# Pairing a minibinder with a beta-barrel strand

An exposed beta strand offers backbone amides and carbonyls that a binder must meet in register, while also accommodating the charged and nonpolar side chains around them. Here the strand belongs to a TonB-dependent receptor-like beta-barrel domain-containing protein from a bioreactor metagenome, and its partner is a 92-residue minibinder.

Target sequence: MGYAGRLDAVGEFSKVWDAVPFPLLVYPNQRYKHHIENNAFFLNRALEFVADEQYTIRTTFVGDDFLLAKIPLLDDLGAKELISLRASYGRLSSKNDPLLSPSSLIYDFPPVSYRYGSAPYVEGTVGITNLLGLLRVEYVHRFTYRDHPGALLGRVRVDVTL

Starting binder: HHDDDRVRITLYIDQYPNVNRIELEIEYEGKVDDDVLEAHEKLRKRMLKAKEKSGVPDVTASVEGGRISLVVIIKGGTFDETIDAFFEVLAN

In silico complex, binder last:
Amino acid sequence: MGYAGRLDAVGEFSKVWDAVPFPLLVYPNQRYKHHIENNAFFLNRALEFVADEQYTIRTTFVGDDFLLAKIPLLDDLGAKELISLRASYGRLSSKNDPLLSPSSLIYDFPPVSYRYGSAPYVEGTVGITNLLGLLRVEYVHRFTYRDHPGALLGRVRVDVTL
Amino acid sequence: HHDDDRVRITLYIDQYPNVNRIELEIEYEGKVDDDVLEAHEKLRKRMLKAKEKSGVPDVTASVEGGRISLVVIIKGGTFDETIDAFFEVLAN
Repeated sequence: MGYAGRLDAVGEFSKVWDAVPFPLLVYPNQRYKHHIENNAFFLNRALEFVADEQYTIRTTFVGDDFLLAKIPLLDDLGAKELISLRASYGRLSSKNDPLLSPSSLIYDFPPVSYRYGSAPYVEGTVGITNLLGLLRVEYVHRFTYRDHPGALLGRVRVDVTL
Repeated sequence: HHDDDRVRITLYIDQYPNVNRIELEIEYEGKVDDDVLEAHEKLRKRMLKAKEKSGVPDVTASVEGGRISLVVIIKGGTFDETIDAFFEVLAN
């Protein structure tokens, strides 16, 4: 329960114990444009981060009369602020790393897949929901690993339901 | 006519390193009958005609279930150029 809004936090841990083929490793969940999933990520690509041990966290704040109370027109229109931060981090043990594994059954990763480096993957969202009861505007920003080829660096989404 | 049908309009503006992508989606949620399919086909044809008239490369019109997508991709362009191209497609 939030007096000025709602704050949610969701954490997730996943681990694969044995040597497994590449598709069976742990990947961050992705939100498809039209579906909503807890702890889902918006901007990373499918299979972008390979790991056999992974941690994710999502925090989301949806305000009612917090920051937008300083902007009377927006508050009068029923707008609610949305702020979210999502992060994933993981590692790849030697048994599942094609460069280190003794198993001949472990193949090289596709060119679009990467190991986590020293930093977690992080994306954040700011937005306004319920404007006039029908409008939602969001911006999602990718903070880390922005140098990956073809990385989606940011996304604006504007939704209207009639 | 007032009914339980809903129309959802979503605009995506995606930033990639040298490319800006704008996608407009129009989603219909409701009973799909012959009238809805006809309106859908009309809209699809209009979008394809606008793409042809605009001369903007990399414009895609697609249909998937109850969704119609118009995607405009401008390589190497600025945000303003991308926006101008998108509205030019819509105006045709």

The binder's first strand initially runs antiparallel to target residues Leu153 through Leu162. All structures and binding outcomes here are predicted, not measured. Each candidate is built from and compared with the reference, the best design so far. Replacements are always in the binder, and target residues are labelled as such.

## 1. Arg6Leu + Leu11Ala + Glu23Lys + Glu25Ala

Arg6 grazes target Thr161 and Leu162, and Leu11 pairs its backbone with target Val158. Glu23 forms a salt bridge with target Lys33, while Glu25 hydrogen-bonds to target His34.

Computed binding goes down, and the starting design remains the reference. No reliable pose emerges. Lys23 may repel the target lysine, but its effect is not isolated.

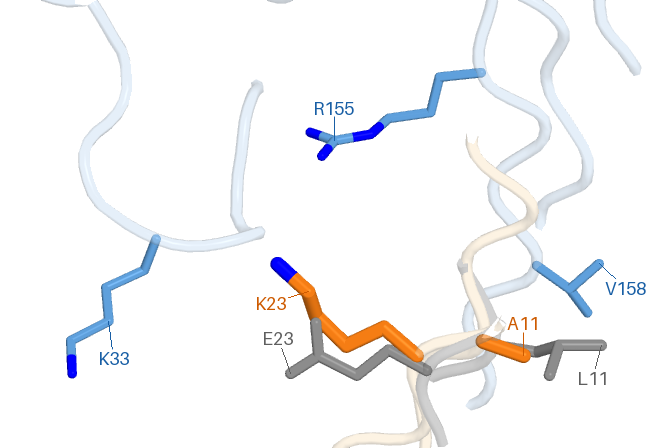
Leu11Ala and Glu23Lys, with old side chains gray, new ones orange, and target Lys33, Arg155 and Val158 blue. Throughout, dashed lines are the polar contacts of just the one model drawn; the text counts only contacts that most of the models share.

## 2. Asp14Val + Pro17Leu + Glu25Thr

Asp14 rests on target Leu152 and pairs its charge with target Arg155. Pro17 contacts target Leu153, and Glu25 bonds to target His34.

The candidate underperforms in silico and is dropped. Its placement is uncertain, possibly because two carboxylates disappear from beside a basic surface.

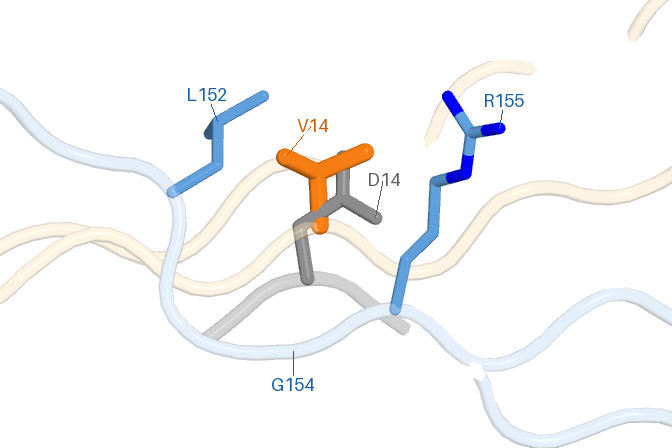
Asp14Val beside target Leu152, Gly154 and Arg155.

## 3. Arg8Tyr + Tyr16Leu + Arg21Phe

Arg8 forms a salt bridge with target Asp159 but sits near positively charged target Arg157. Tyr16 lies against target Ala151 and Leu152, and Arg21 is close to target Lys33 and Arg155.

Predicted affinity decreases, so the reference stands. No dependable structure shows why, though lost contacts might outweigh any relief of repulsion.

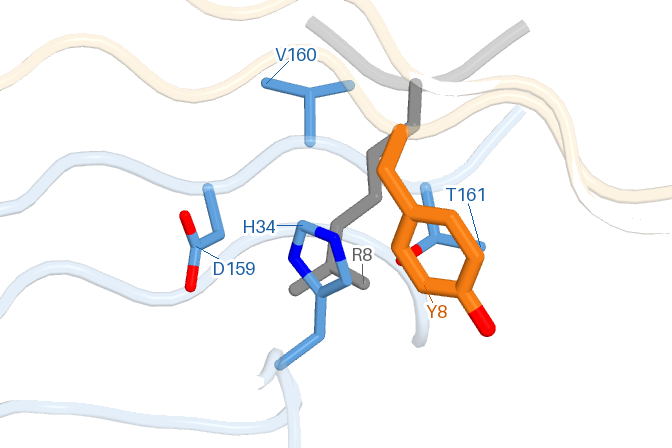
Arg8Tyr with target His34, Asp159, Val160 and Thr161.

## 4. Tyr12Phe + Gly66Asn

Tyr12 nestles among target Lys33, Arg155 and Arg157. Gly66, in a loop, has no consistent target partner.

The pair is predicted to stabilize the complex and is carried forward. Phe12 keeps the same neighbours, while Arg8 loses both its salt bridge and its repulsive contact. A ring without a hydroxyl may better suit the methylene stretches of lysine and arginine, although Asn66 could also contribute.

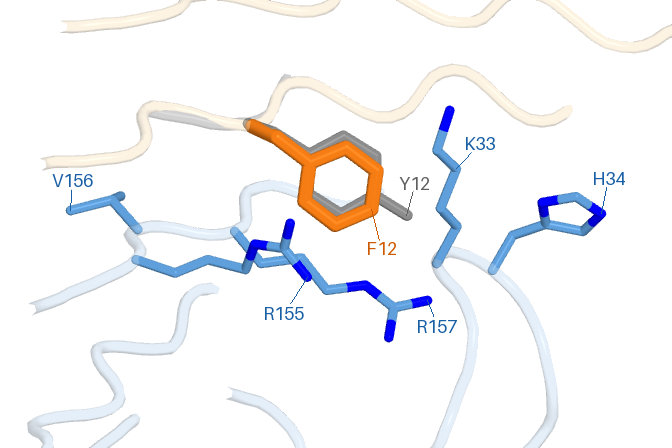
Tyr12Phe among target Lys33, Arg155 and Arg157.

## 5. Ile13Trp + Gln15Val

Both residues make backbone hydrogen bonds, Ile13 with target Val156 and Gln15 with target Leu153 and Gly154.

Computed binding is essentially unchanged, and neither replacement is kept. The bonds persist, with Trp13 now leaning on target Val156 and Val15 on target Gly154. These positions may tolerate change because they act mainly through the backbone.

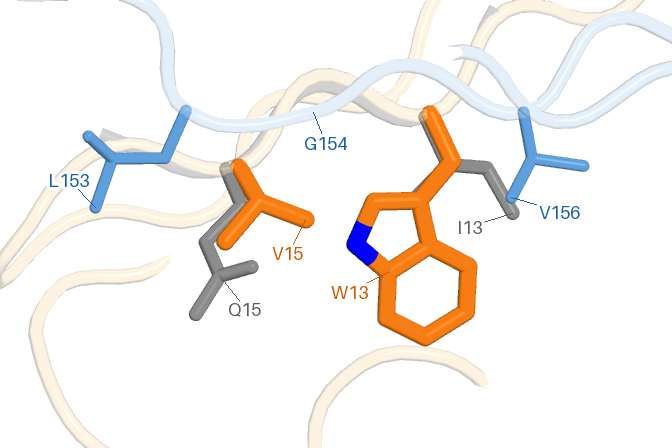
Ile13Trp and Gln15Val opposite target Leu153, Gly154 and Val156.

## 6. Arg6Ile

In the current reference, Arg6 lies against target Thr161, just before the binder's first strand begins.

Predicted affinity increases, and Ile6 joins the reference. It only brushes target Thr161 and Leu162, and Arg21 is no longer close to target Lys33. This replacement alone earns the gain, perhaps by reducing positive charge near a basic site.

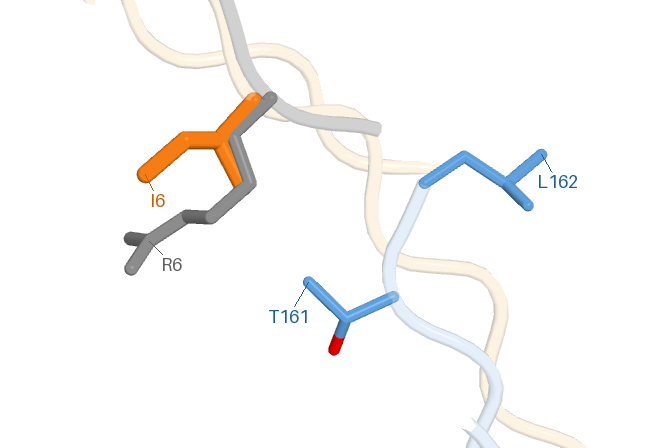
Arg6Ile near target Thr161 and Leu162.

## 7. Asp5Met + Ile6Met + Val7Leu + Ile9Asn

Asp5 and Ile6 lightly touch target Leu162, with Ile6 also reaching target Thr161. Val7 and Ile9 pair their backbones with target Leu162 and Val160, respectively.

Computed binding goes down sharply, and the set is discarded. The backbone bonds survive, and Leu7 even adds packing against target Leu162, so the contacts do not explain the drop. Placing polar Asn9 in a possibly nonpolar environment is one suspect.

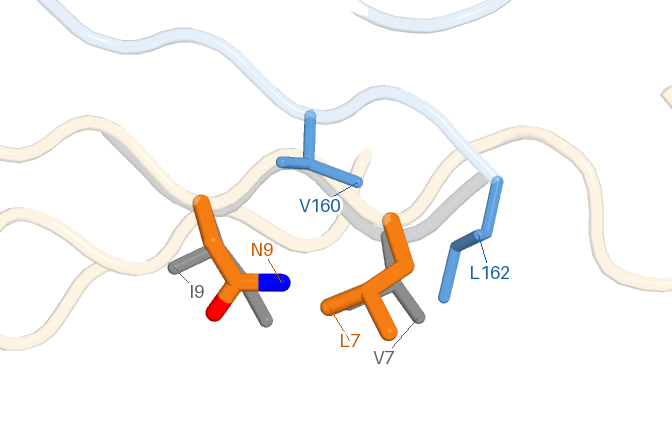
Ile9Asn and Val7Leu opposite target Val160 and Leu162.

## 8. Val7Leu + Gln15Ala

These positions bracket the paired strand: Val7 bonds to the backbone of target Leu162, and Gln15 to that of target Leu153 and Gly154.

This candidate is predicted to bind more weakly, leaving the reference in place. Both ends stay paired, and Thr10 gains contact with target Asp159. Leucine and alanine may favor strand geometry less than the residues they replace.

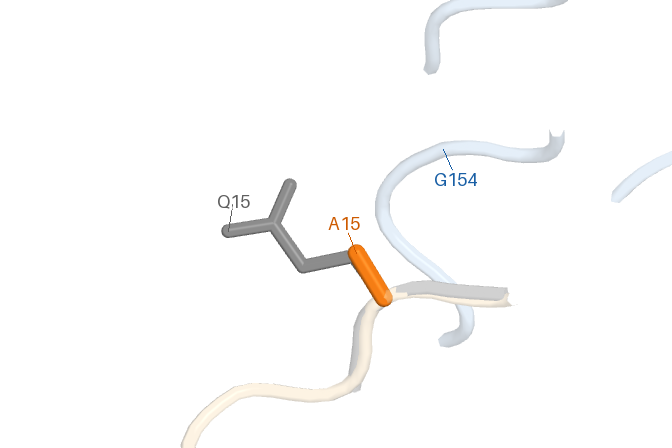
Gln15Ala next to target Gly154.

## 9. Ile9Leu + Leu11Phe + Phe12Tyr + Gln15Glu

Ile9, Leu11 and Gln15 make backbone bonds along target Val160, Val158, Gly154 and Leu153. Phe12 lies against target Arg155 and Arg157.

Predicted affinity decreases steeply, and nothing is retained. The binder cannot be placed with confidence. Changing so much of one strand might disturb its packing, but no single replacement can be blamed.

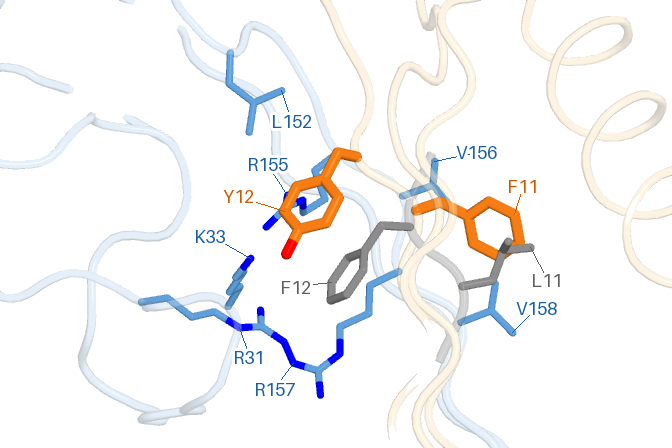
Phe12Tyr and Leu11Phe, overlaid on the reference pose, with target Lys33, Arg155, Arg157 and Val158.

## 10. Pro17Ile

Pro17 sits in the loop after the first strand, against target Leu153.

Predicted affinity holds about level, so proline stays. Ile17 contacts the same leucine, suggesting that either nonpolar side chain serves. Added contacts, including Ile6 with target Leu162 and Arg67 with target His34, bring no clear benefit.

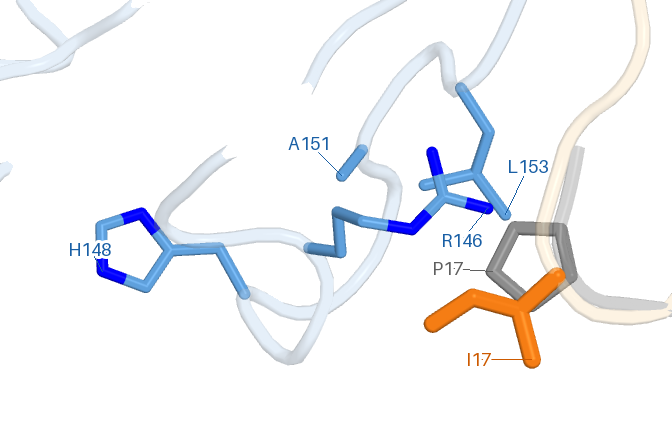
Pro17Ile with target Arg146, His148, Ala151 and Leu153.

## 11. Ile13Thr + Pro17Asn + Glu25Met + Arg67Met

Ile13 pairs with target Val156, and Pro17 meets target Leu153. Glu25 skims target Lys33, while Arg67 has no lasting target contact.

In silico, this candidate underperforms by a wide margin and is set aside. Its bound arrangement is unresolved. Polar residues at 13 and 17 may suit their nonpolar neighbours poorly, though the methionines could matter too.

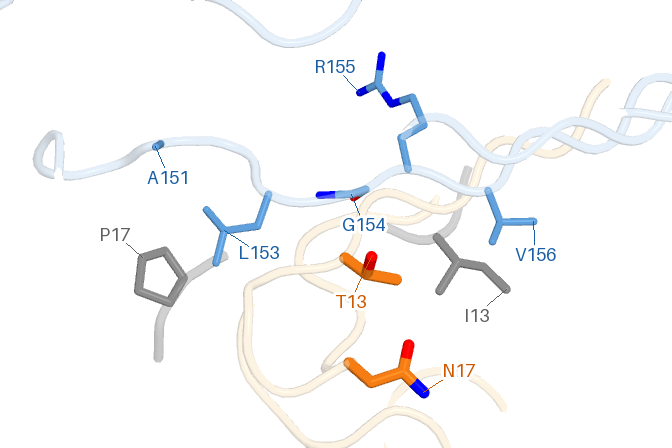
Ile13Thr and Pro17Asn, superimposed on the reference pose, near target Ala151, Leu153 and Val156.

## 12. Leu11Ala + Pro57Val + Gly77Lys + Asp80Glu

Leu11 bonds through its backbone to target Val158. Pro57 in the third strand, Gly77 in a loop and Asp80 in the second helix lack persistent target contacts.

Computed binding goes up, and all four replacements enter the reference. Ala11 keeps the pairing, Ile6 settles against target Leu162, and Gln15 packs with target Leu153 and Gly154. Removing a strand proline may improve the supporting sheet. Leu11Ala also appeared in the first candidate, which shows why a group's outcome cannot be assigned to each member.

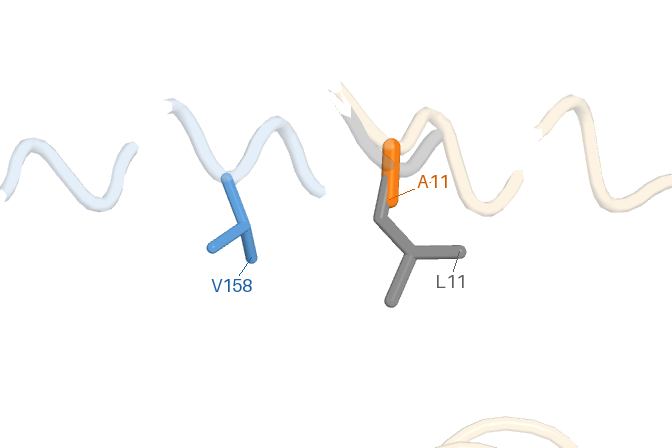
Leu11Ala opposite target Val158.

## 13. Pro17Ile + His40Tyr + Asp84Lys

Pro17 contacts target Leu153. His40 and Asp84, in the first and second helices, do not regularly meet the target.

The candidate is predicted to bind more tightly and becomes the reference. Ile17 makes only glancing contacts with target Leu153 and the preceding loop, and Glu25 loses its hydrogen bond to target His34. Neither change explains the gain. Since Pro17Ile alone was neutral earlier, the helix replacements or the altered background may be responsible.

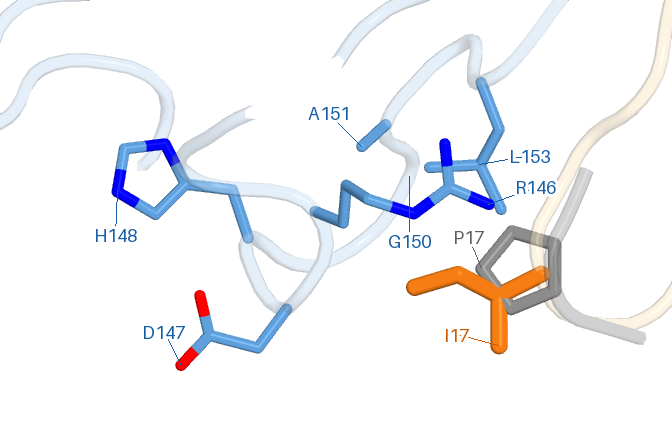
Pro17Ile beside target Arg146, Asp147, His148, Gly150, Ala151 and Leu153.

## 14. Phe12Gln + Glu23Gln

Phe12 lies across target Lys33, Arg155 and Arg157, and Glu23 forms a salt bridge with that lysine.

Together the replacements are predicted to destabilize the complex, so both are dropped. Gln12 still touches target Arg155 and hydrogen-bonds to target Arg157, but neither glutamine holds target Lys33. Ile13 and Ile83 also lose packing against target Val156. The new hydrogen bond apparently cannot repay the combined loss of ring and charge.

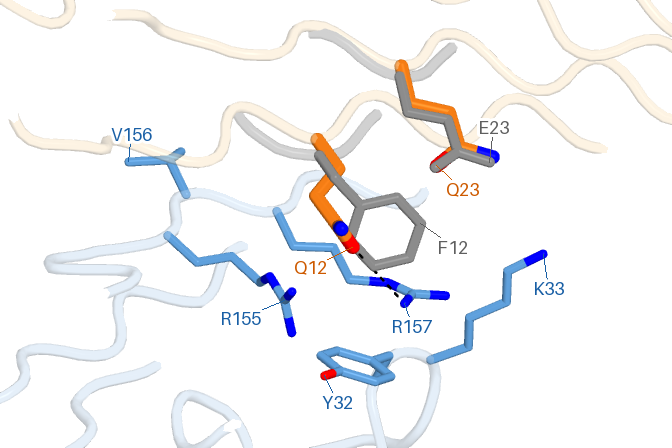
Phe12Gln and Glu23Gln with target Lys33, Arg155 and Arg157.

## 15. Phe12Tyr + Val57Phe + Phe79Leu + Glu88Lys

Phe12 contacts target Lys33, Arg155 and Arg157, while Phe79, in the second helix, rests on target Tyr139 and Arg155. Val57 and Glu88 have no stable target partners.

A large decrease in predicted affinity leaves the reference unchanged. Tyr12 keeps its neighbours and adds a hydrogen bond to the backbone of target Lys33, but Leu79 merely grazes target Val156, and Ile13 and Gln15 lose packing. Losing the helix's ring is a plausible cause, as is crowding by Phe57.

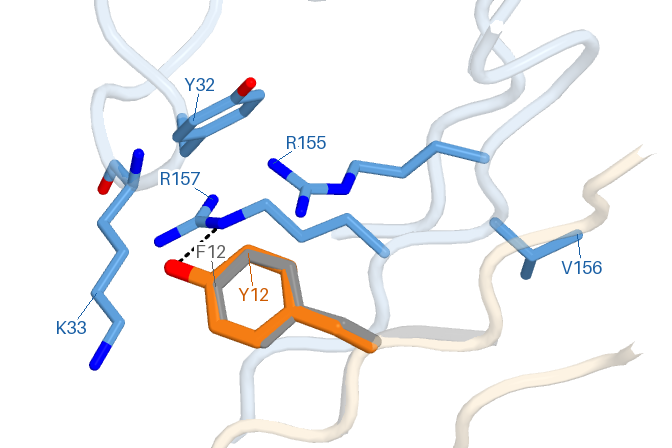
Phe12Tyr with target Tyr32, Lys33, Arg155 and Arg157.

## What the target asks of a binder

Candidate 13 is the overall best and is predicted to bind far more tightly than the start. It carries Arg6Ile + Leu11Ala + Tyr12Phe + Pro17Ile + His40Tyr + Pro57Val + Gly66Asn + Gly77Lys + Asp80Glu + Asp84Lys.

Final binder: HHDDDIVRITAFIDQYINVNRIELEIEYEGKVDDDVLEAYEKLRKRMLKAKEKSGVVDVTASVEGNRISLVVIIKGKTFEETIKAFFEVLAN

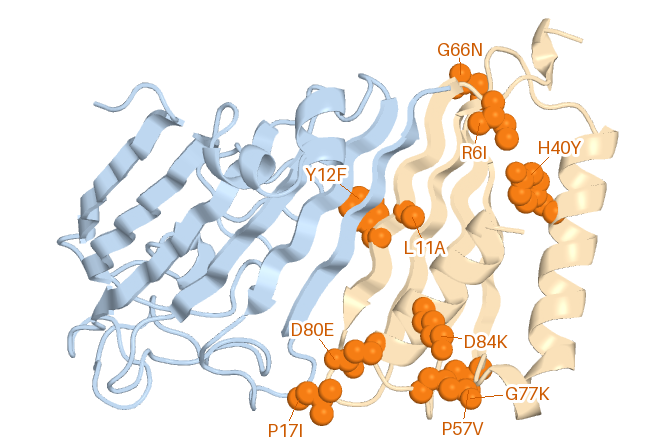
The final complex, with the target pale blue, the binder pale orange and side chains that differ from the start as orange spheres.

The predictions favor a strand that pairs with the target backbone through binder positions 7, 9, 11, 13 and 15. The best design keeps beta-branched, nonpolar residues at 7, 9 and 13, while alanine suffices at 11. Isoleucine in place of arginine at 6 is the only gain isolated to one replacement.

Around the target's basic side chains, the models favor phenylalanine at 12 and carboxylates nearby: Asp14 for target Arg155, and Glu23 and Glu25 for target Lys33. Nonpolar packing completes the interface, with Tyr16 on target Ala151 and Leu152, Phe79 on target Tyr139 and Arg155, Ile83 on target Val156, and Phe87 on target Val158.

The predictions argue against removing those carboxylates, putting polar residues at 9 or 13, or giving up the rings at 12, 16 and 79, although each warning rests on combined replacements. An extra contact does not by itself ensure tighter computed binding.